# Fitting a minibinder to a helix-turn-helix regulator

A helical surface that mixes exposed nonpolar groups with charged and polar ones poses a double problem: a partner must cover the former without leaving the latter stripped of water and unpaired. The target here is a helix-turn-helix transcriptional regulator from an unclassified Bradyrhizobium, possibly a single domain of it. All structures and outcomes are computed, and no binder was made or assayed.

Target sequence: MFLGEIFWKRAILRAMEATRADSKEAVAARLRLLRQVVAGGNQTAFAARLGIEVKRWNNFERGSPLSKEVAILIVQKFPDITLDWLFLGRSDGLTVKRQRELEQAGNSGITPAGRPSSSRGG

Starting minibinder: NPISEKTLARIIFRALAKADDREEGLRYLKKIERRLRLSPKNRRLLASIIRAAEKGDSPEAIASILIRFVIENDLVDEDFNNFADLDDFDDLLD

Here is the predicted structure of the unmutated complex.
């Protein structure tokens, strides 16, 4: 095995760790979805509901590792959200209604502000 | 019918990870471009990755294009980065 071949594959695989469901990037993306579902664009209101500073909340949305303390606050304040969803992206413990809401928020380019020109045939 | 964004992203990931170097990665990406029916959005993603590879961008920079697409389009789930499933696409790259 040549060193150059090792570097290419390792570099690709290491970089793509960001797409693991348990990566800090994926957790941050789900936190943004949750905030959008329950508070729209209002990070300040969302952070206030959890009892934490908005700067701290924004750090989690930007990829800081979600703390155990804040994860517990989330599931206490929103009992239809699960730790499995927050940390692993598993939806099987969510209600059907919550799953649908989170899916719609994730598809925001399809539903809300990004729908200017597409036809809606079927 | 055009393939989904998630399916394309997984196939591109497999192609880049399977390749031994940039030249082989680029050959795989061009096969994907020729062999699959792609929506305009998917075609733009693949074209930008091919362009980055042709320009000599690092593997990290090339992967970053894919990663941004995956995260911004909410394509991550528990199976997205499952390497065992990536072998199912090897026939596409032959």
């Amino acid at each position: 095995m040549f060193l150059g071949e090792i570097f290419w594959k390792r570099a690709i695989l290491r970089a793509m760790e960001a797409t693991r469901a348990d990566s800090k990037e994926a957790v941050a993306a789900r936190l943004r979805l949750l905030r959008q579902v329950v508070a729209g664009g209002n990070q300040t209101a969302f952070a206030a509901r959890l009892g934490i500073e908005v700067k701290r909340w924004n750090n989690f949305e930007r990829g800081s590792p979600l703390s155990k303390e804040v994860a517990i606050l989330i599931v206490q304040k929103f009992p239809d959200i699960t730790l499995d969803w927050l940390f692993l992206g598993r939806s099987d413990g969510l209600t059907v209604k919550r799953q649908r809401e989170l899916e719609q928020a994730g598809n925001s380019g399809i539903t809300p502000a990004g729908r200017p020109s597409s036809s809606r045939g079927g | 019918n055009p393939i989904s964004e998630k399916t394309l992203a997984r196939i591109i990931f497999r192609a880049l990870a399977k390749a031994d170097d940039r030249e082989e990665g680029l050959r795989y990406l061009k096969k994907i471009e020729r062999r699959l029916r792609l929506s305009p959005k998917n075609r733009r993603l693949l074209a930008s990755i091919i362009r980055a590879a042709e320009k000599g961008d690092s593997p990290e920079a090339i992967a970053s294009i894919l990663i941004r697409f995956v995260i911004e389009n909410d394509l991550v789930d528990e199976d997205f980065n499952n390497f065992a499933d990536l072998d199912d696409f090897d026939d596409l790259l032959d």

At the start, the binder's first, second and fourth helices meet the target helix bearing Trp8, Ile12 and Met16. Binder Asp20 forms a salt bridge with target Lys9, while binder loop residues Val76 and Phe80 rest against target Thr19. Every replacement below is in the binder.

## Trial 1: F13L+L16M+R22T

This combination scores far below the starting design. Originally, binder Phe13 lies against target Leu13 and Met16, binder Leu16 touches Ile12 and makes a backbone hydrogen bond to Trp8, and binder Arg22 flanks the same tryptophan. The variant has no reliable pose. Reduced nonpolar coverage is a plausible cause, but the replacements cannot be judged separately.

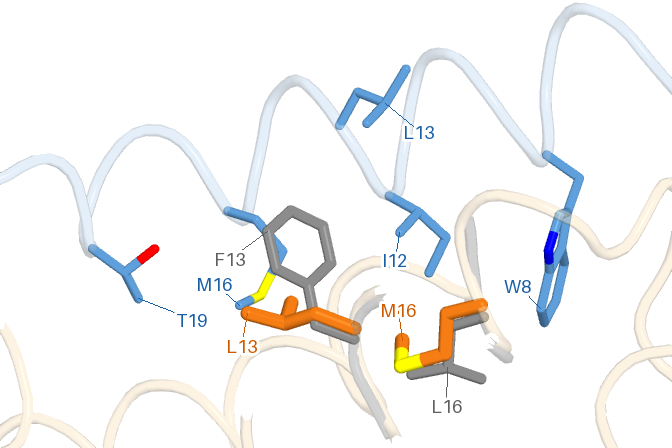
F13L and L16M, laid onto the earlier pose near target Trp8, Ile12 and Met16, with old side chains gray, new ones orange and target residues blue. Here and below, any dashes link polar atoms that lie close in one sampled model; the text follows the consensus of the predictions, so the two can differ.

## Trial 2: E78Y

The modelled interface deteriorates sharply. Binder Glu78, in a loop, only grazes target Ala21 and Arg90, and with tyrosine the binder cannot be placed confidently. Such faint contacts explain little, although the ring may be too bulky here.

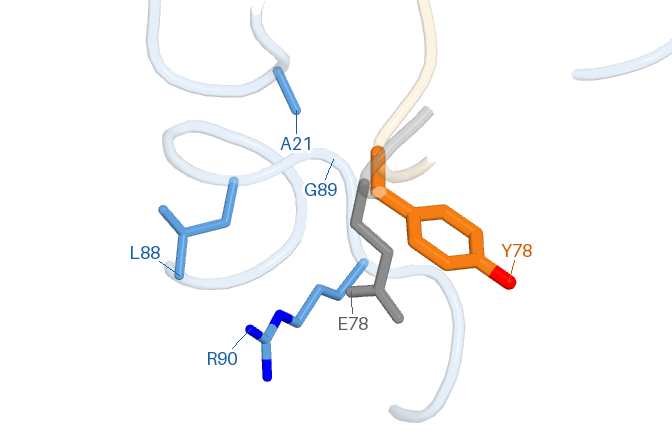
E78Y beside target Ala21, Leu88, Gly89 and Arg90.

## Trial 3: D21N+D79N+N81F

The variant scores far below the running best, still the starting design. Among these binder loop residues, Asp21 brushes target Trp8, Asn81 brushes Met16, Thr19 and Arg20, and Asp79 has no lasting contact. Two negative charges disappear and a ring arrives, but no dependable pose remains to show which matters.

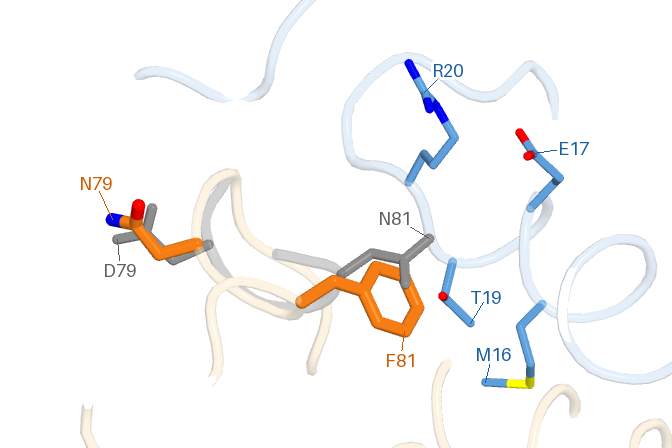
N81F and D79N, laid onto the earlier pose near target Met16, Thr19 and Arg20.

## Trial 4: R22I

With this single replacement, the modelled interface deteriorates severely. Arg22, on the binder's second helix, lies against target Trp8, whereas isoleucine leaves the pose uncertain. Arginine's length and flat, cationic tip may suit an indole ring in a way that a short, branched side chain cannot.

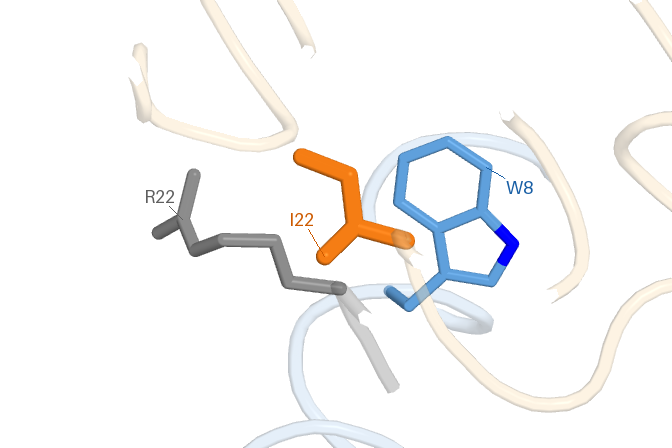
R22I next to target Trp8.

## Trial 5: D20E+I71A+D77L

These replacements score far below the running best, and no convincing pose emerges. Beforehand, binder Asp20 pairs with target Lys9 close to the like-charged Glu5, binder Ile71 touches Glu25, and binder Asp77 skims Ala21. Lengthening the acid could disturb the salt bridge and alanine offers less surface, but neither effect is isolated.

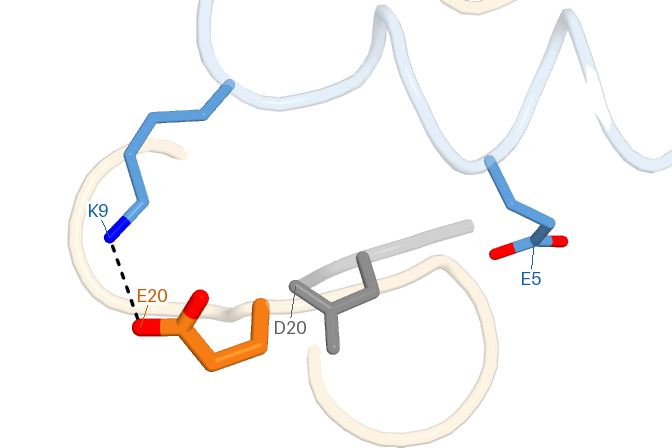
D20E with target Glu5 and Lys9.

## Trial 6: I71F

The modelled interface improves, and I71F enters the running best. On the binder's fourth helix, Ile71 reaches only target Glu25, while phenylalanine also covers Ala26 and Ala29. These small alanines probably leave room for a broad ring. Elsewhere, binder Phe13 gains target Ala15 and Thr19, although the fourth helix gives up contacts with Ile12 and Met16.

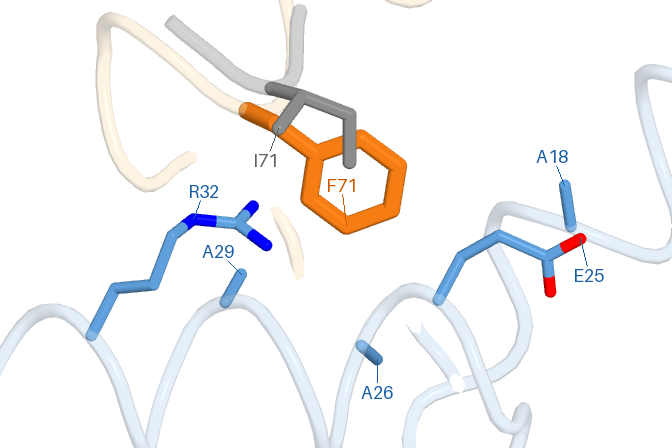
I71F near target Glu25, Ala26 and Ala29.

## Trial 7: D21S+V76G+N81D

This set scores far below the running best. In that design, binder Asp21 sits near target Glu5, binder Val76 touches Thr19 and Ala21, and binder Asn81 hydrogen-bonds to Thr19 and the Met16 backbone. Glycine removes a side chain and aspartate lacks the amide donor, so the loop may lose its footing. The variant's pose is too uncertain to confirm this.

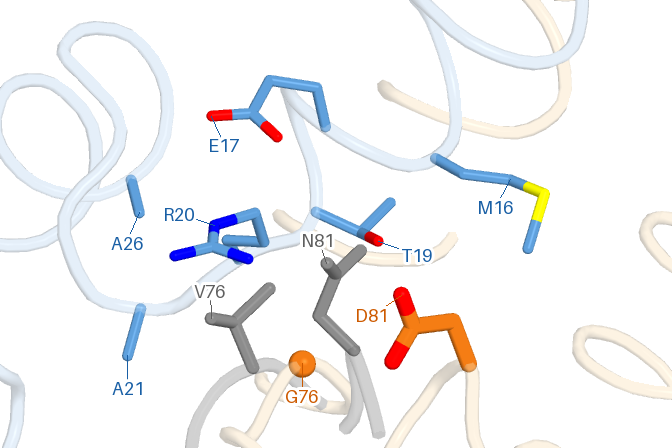
N81D and V76G near target Met16, Thr19, Arg20 and Ala21.

## Trial 8: E72L+E78P+F80Y

A large deterioration of the modelled interface follows. In the running best, binder Glu72 is marginally near target Gly106 and Ile110, binder Glu78 forms a salt bridge with Arg90, and binder Phe80 meets Thr19. The variant cannot be positioned reliably, and the loss cannot be assigned to any one replacement.

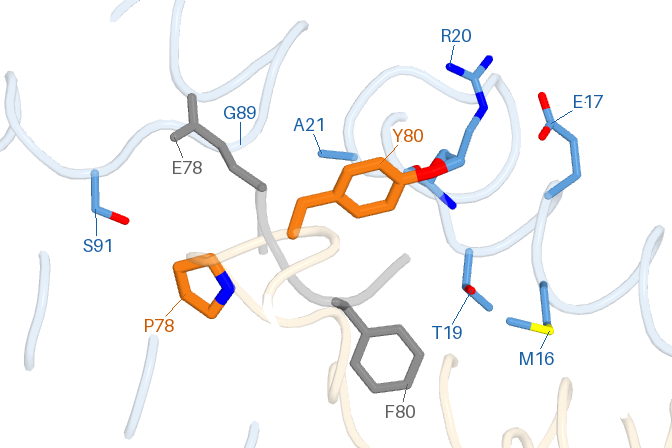
F80Y and E78P near target Thr19, Ala21 and Gly89.

## Trial 9: A63S

The variant scores level with the running best and is not kept. Ala63, on the binder's fourth helix, lightly touches target Ile12 and Ala15, and serine does likewise while also skimming Ala11. The added hydroxyl seems tolerated but finds no partner.

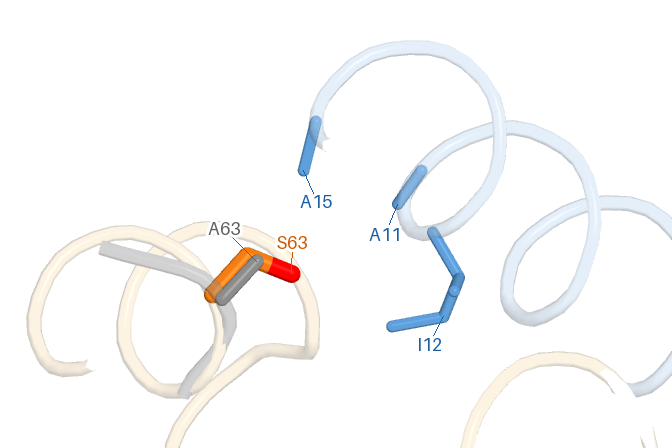
A63S facing target Ala11, Ile12 and Ala15.

## Trial 10: K41I+D74I+F80Y

Here the modelled interface deteriorates greatly. Binder position 41 makes no stable contact in either form. Binder Asp74 rests on target Gly106, whereas isoleucine only grazes Gly106 and Asn107. Binder Tyr80 retains the Thr19 contact, but binder Val76 loses its own, and binder Asn81 trades its hydrogen bonds for simple contact with Met16. A displaced loop may explain the result.

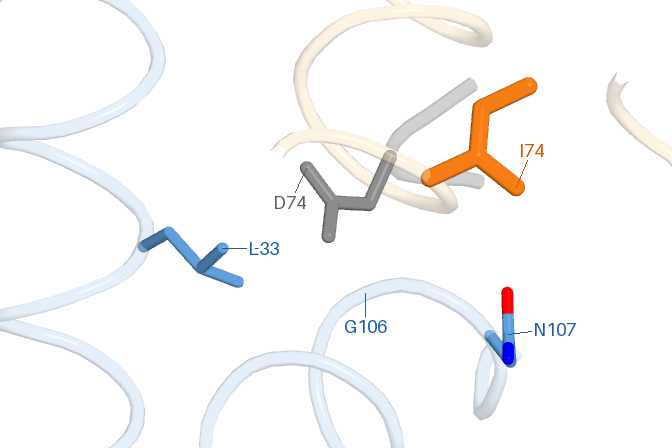
D74I near target Leu33, Gly106 and Asn107.

## Trial 11: D74N+E78P+A84D

The combination scores above the running best and succeeds it. Binder Asn74 keeps the contact with target Gly106 and adds a hydrogen bond to its backbone, plausibly through the new amide donor. Binder Pro78 exchanges the Arg90 salt bridge for packing against Gly89 and Arg90, while binder Asp84 makes no persistent contact. Credit cannot be divided, but E78P, also present in trial 8, is evidently acceptable in this company.

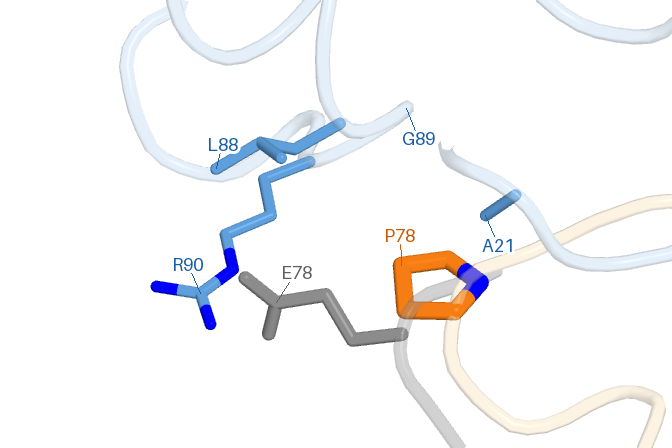
E78P beside target Leu88, Gly89 and Arg90.

## Trial 12: I67S

The modelled interface improves, and the serine is carried forward. Ile67, on the binder's fourth helix, presses against target Ala15, whereas serine only brushes Ala15 and Thr19. The gains appear elsewhere: binder Glu72 makes a backbone hydrogen bond with Gly106, and binder Asn74 shifts to touch Leu33 and hydrogen-bond to Trp85. Removing bulk may let the helix and following loop settle differently.

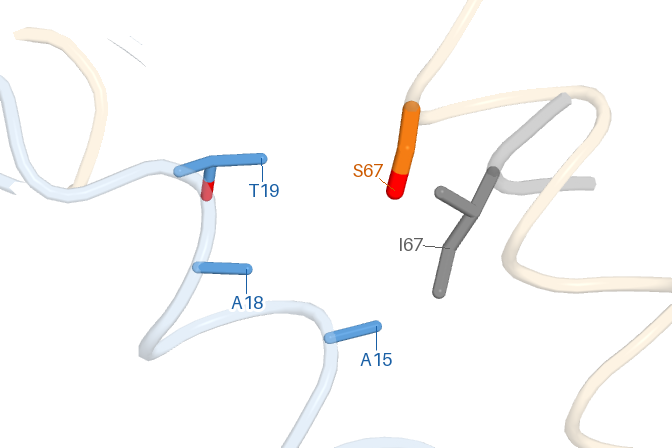
I67S opposite target Ala15, Ala18 and Thr19.

## Trial 13: V76A+N81F+D87A

This variant scores above the running best, and all three replacements are kept. Binder Ala76 retains target Ala21 but loses valine's Thr19 contact and the backbone hydrogen bond to Arg30. Binder Phe81 replaces asparagine's hydrogen bonds with packing across Met16, Thr19 and Arg20, and binder Ser67 now hydrogen-bonds to Thr19. Binder position 87 stays out of steady contact. The ring's coverage may help, though N81F is not isolated and fared very differently in the setting of trial 3.

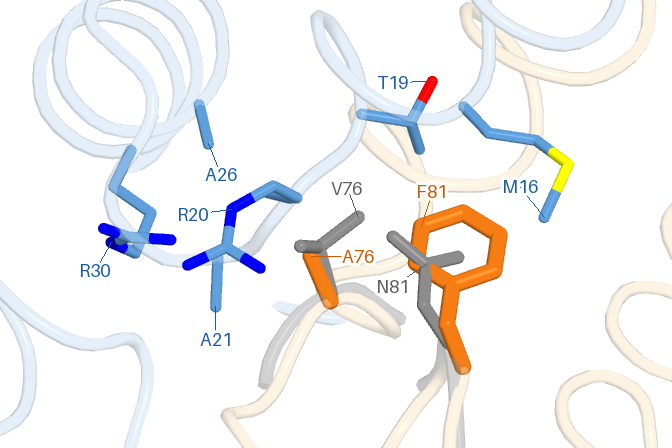
V76A and N81F near target Met16, Thr19, Arg20 and Ala21.

## Trial 14: D21N+F71I+P78E

The modelled interface deteriorates substantially. Binder Ile71 keeps target Thr19 and Glu25 but abandons Ala26 and Ala29. Binder Glu78 restores the Arg90 salt bridge at the expense of proline's packing against Leu88 and Arg90, while binder Asn21 remains peripheral. Binder Pro59 and Ile62 also lose target Ala11 and Trp8, respectively, suggesting a wider loosening.

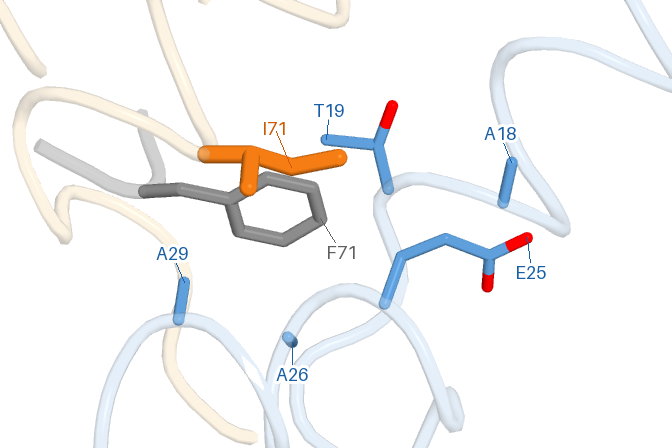
F71I near target Thr19, Glu25, Ala26 and Ala29.

## Trial 15: F13Y+N73H+F83G

These replacements score below the running best. Binder Tyr13 gains a hydrogen bond to target Thr19 but loses Ala15, and the bond from binder Ser67 to Thr19 disappears, perhaps through competition. Binder His73 adds a hydrogen bond to Asn107, while glycine removes the contact between binder Phe83 and Met16. The new polar bonds apparently fail to offset these losses.

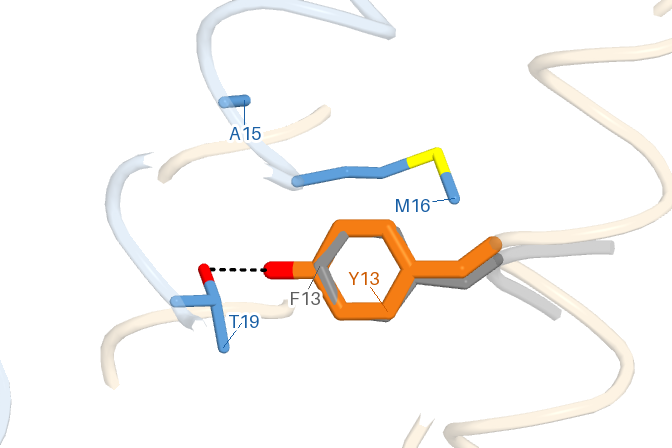
F13Y against target Ala15, Met16 and Thr19.

## Trial 16: F71I

Made alone, this reversal scores below the running best. Binder Ile71 reaches target Glu25 and Ala26 but not Thr19 or Ala29, and backbone hydrogen bonds from binder Ala17 and Ala19 to Lys9 vanish. This supports the value of the ring. The drop is smaller than in trial 14, suggesting that D21N, P78E or both add to the cost there.

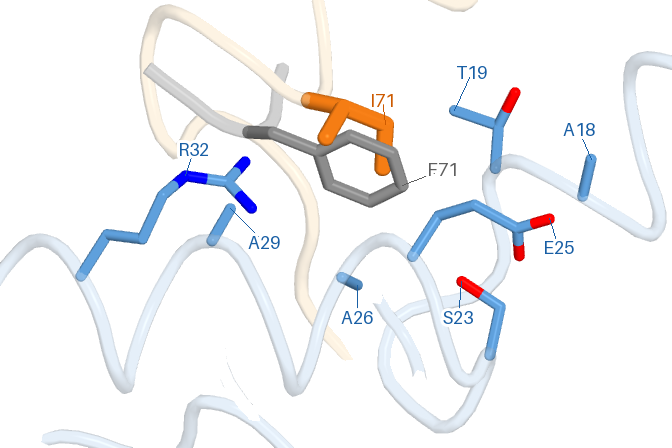
F71I with target Thr19, Glu25, Ala26 and Ala29.

## What the target asks of a binder

The overall best design comes from trial 13 and carries I67S+I71F+D74N+V76A+E78P+N81F+A84D+D87A. It scores far above the start, with a confidently predicted interface.

Final sequence: NPISEKTLARIIFRALAKADDREEGLRYLKKIERRLRLSPKNRRLLASIIRAAEKGDSPEAIASILSRFVFENNLADPDFFNFDDLADFDDLLD

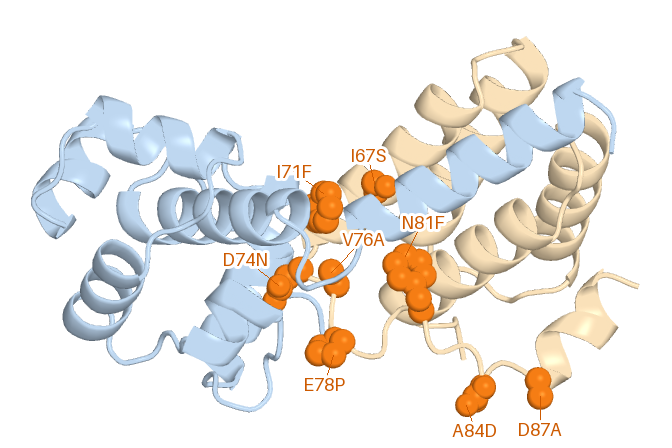
The final complex, with the target pale blue, the binder pale orange and side chains that differ from the start as orange spheres.

The clearest preferences come from single replacements. The predictions favor an aromatic ring at binder position 71, spanning target Thr19, Glu25, Ala26 and Ala29; a small serine at 67, near Thr19; and arginine rather than isoleucine at 22, beside Trp8.

With less certainty, they favor phenylalanines at binder positions 13, 81 and 83 around target Met16, along with binder Leu16 against Trp8 and Ile12 and binder Asp20 paired with Lys9. In the loop after the fourth helix, they favor an amide at 74 for target Trp85 and Ser91, alanine at 76 against Ala21, and proline at 78 against Leu88 and Arg90.

The predictions argue against tyrosine at binder position 78, a shrunken side chain at 71, and exchanging nonpolar coverage for additional polar bonds. Replacing binder Asp21 or introducing Tyr80 also calls for caution, since each accompanies only large predicted losses, though neither is tried alone.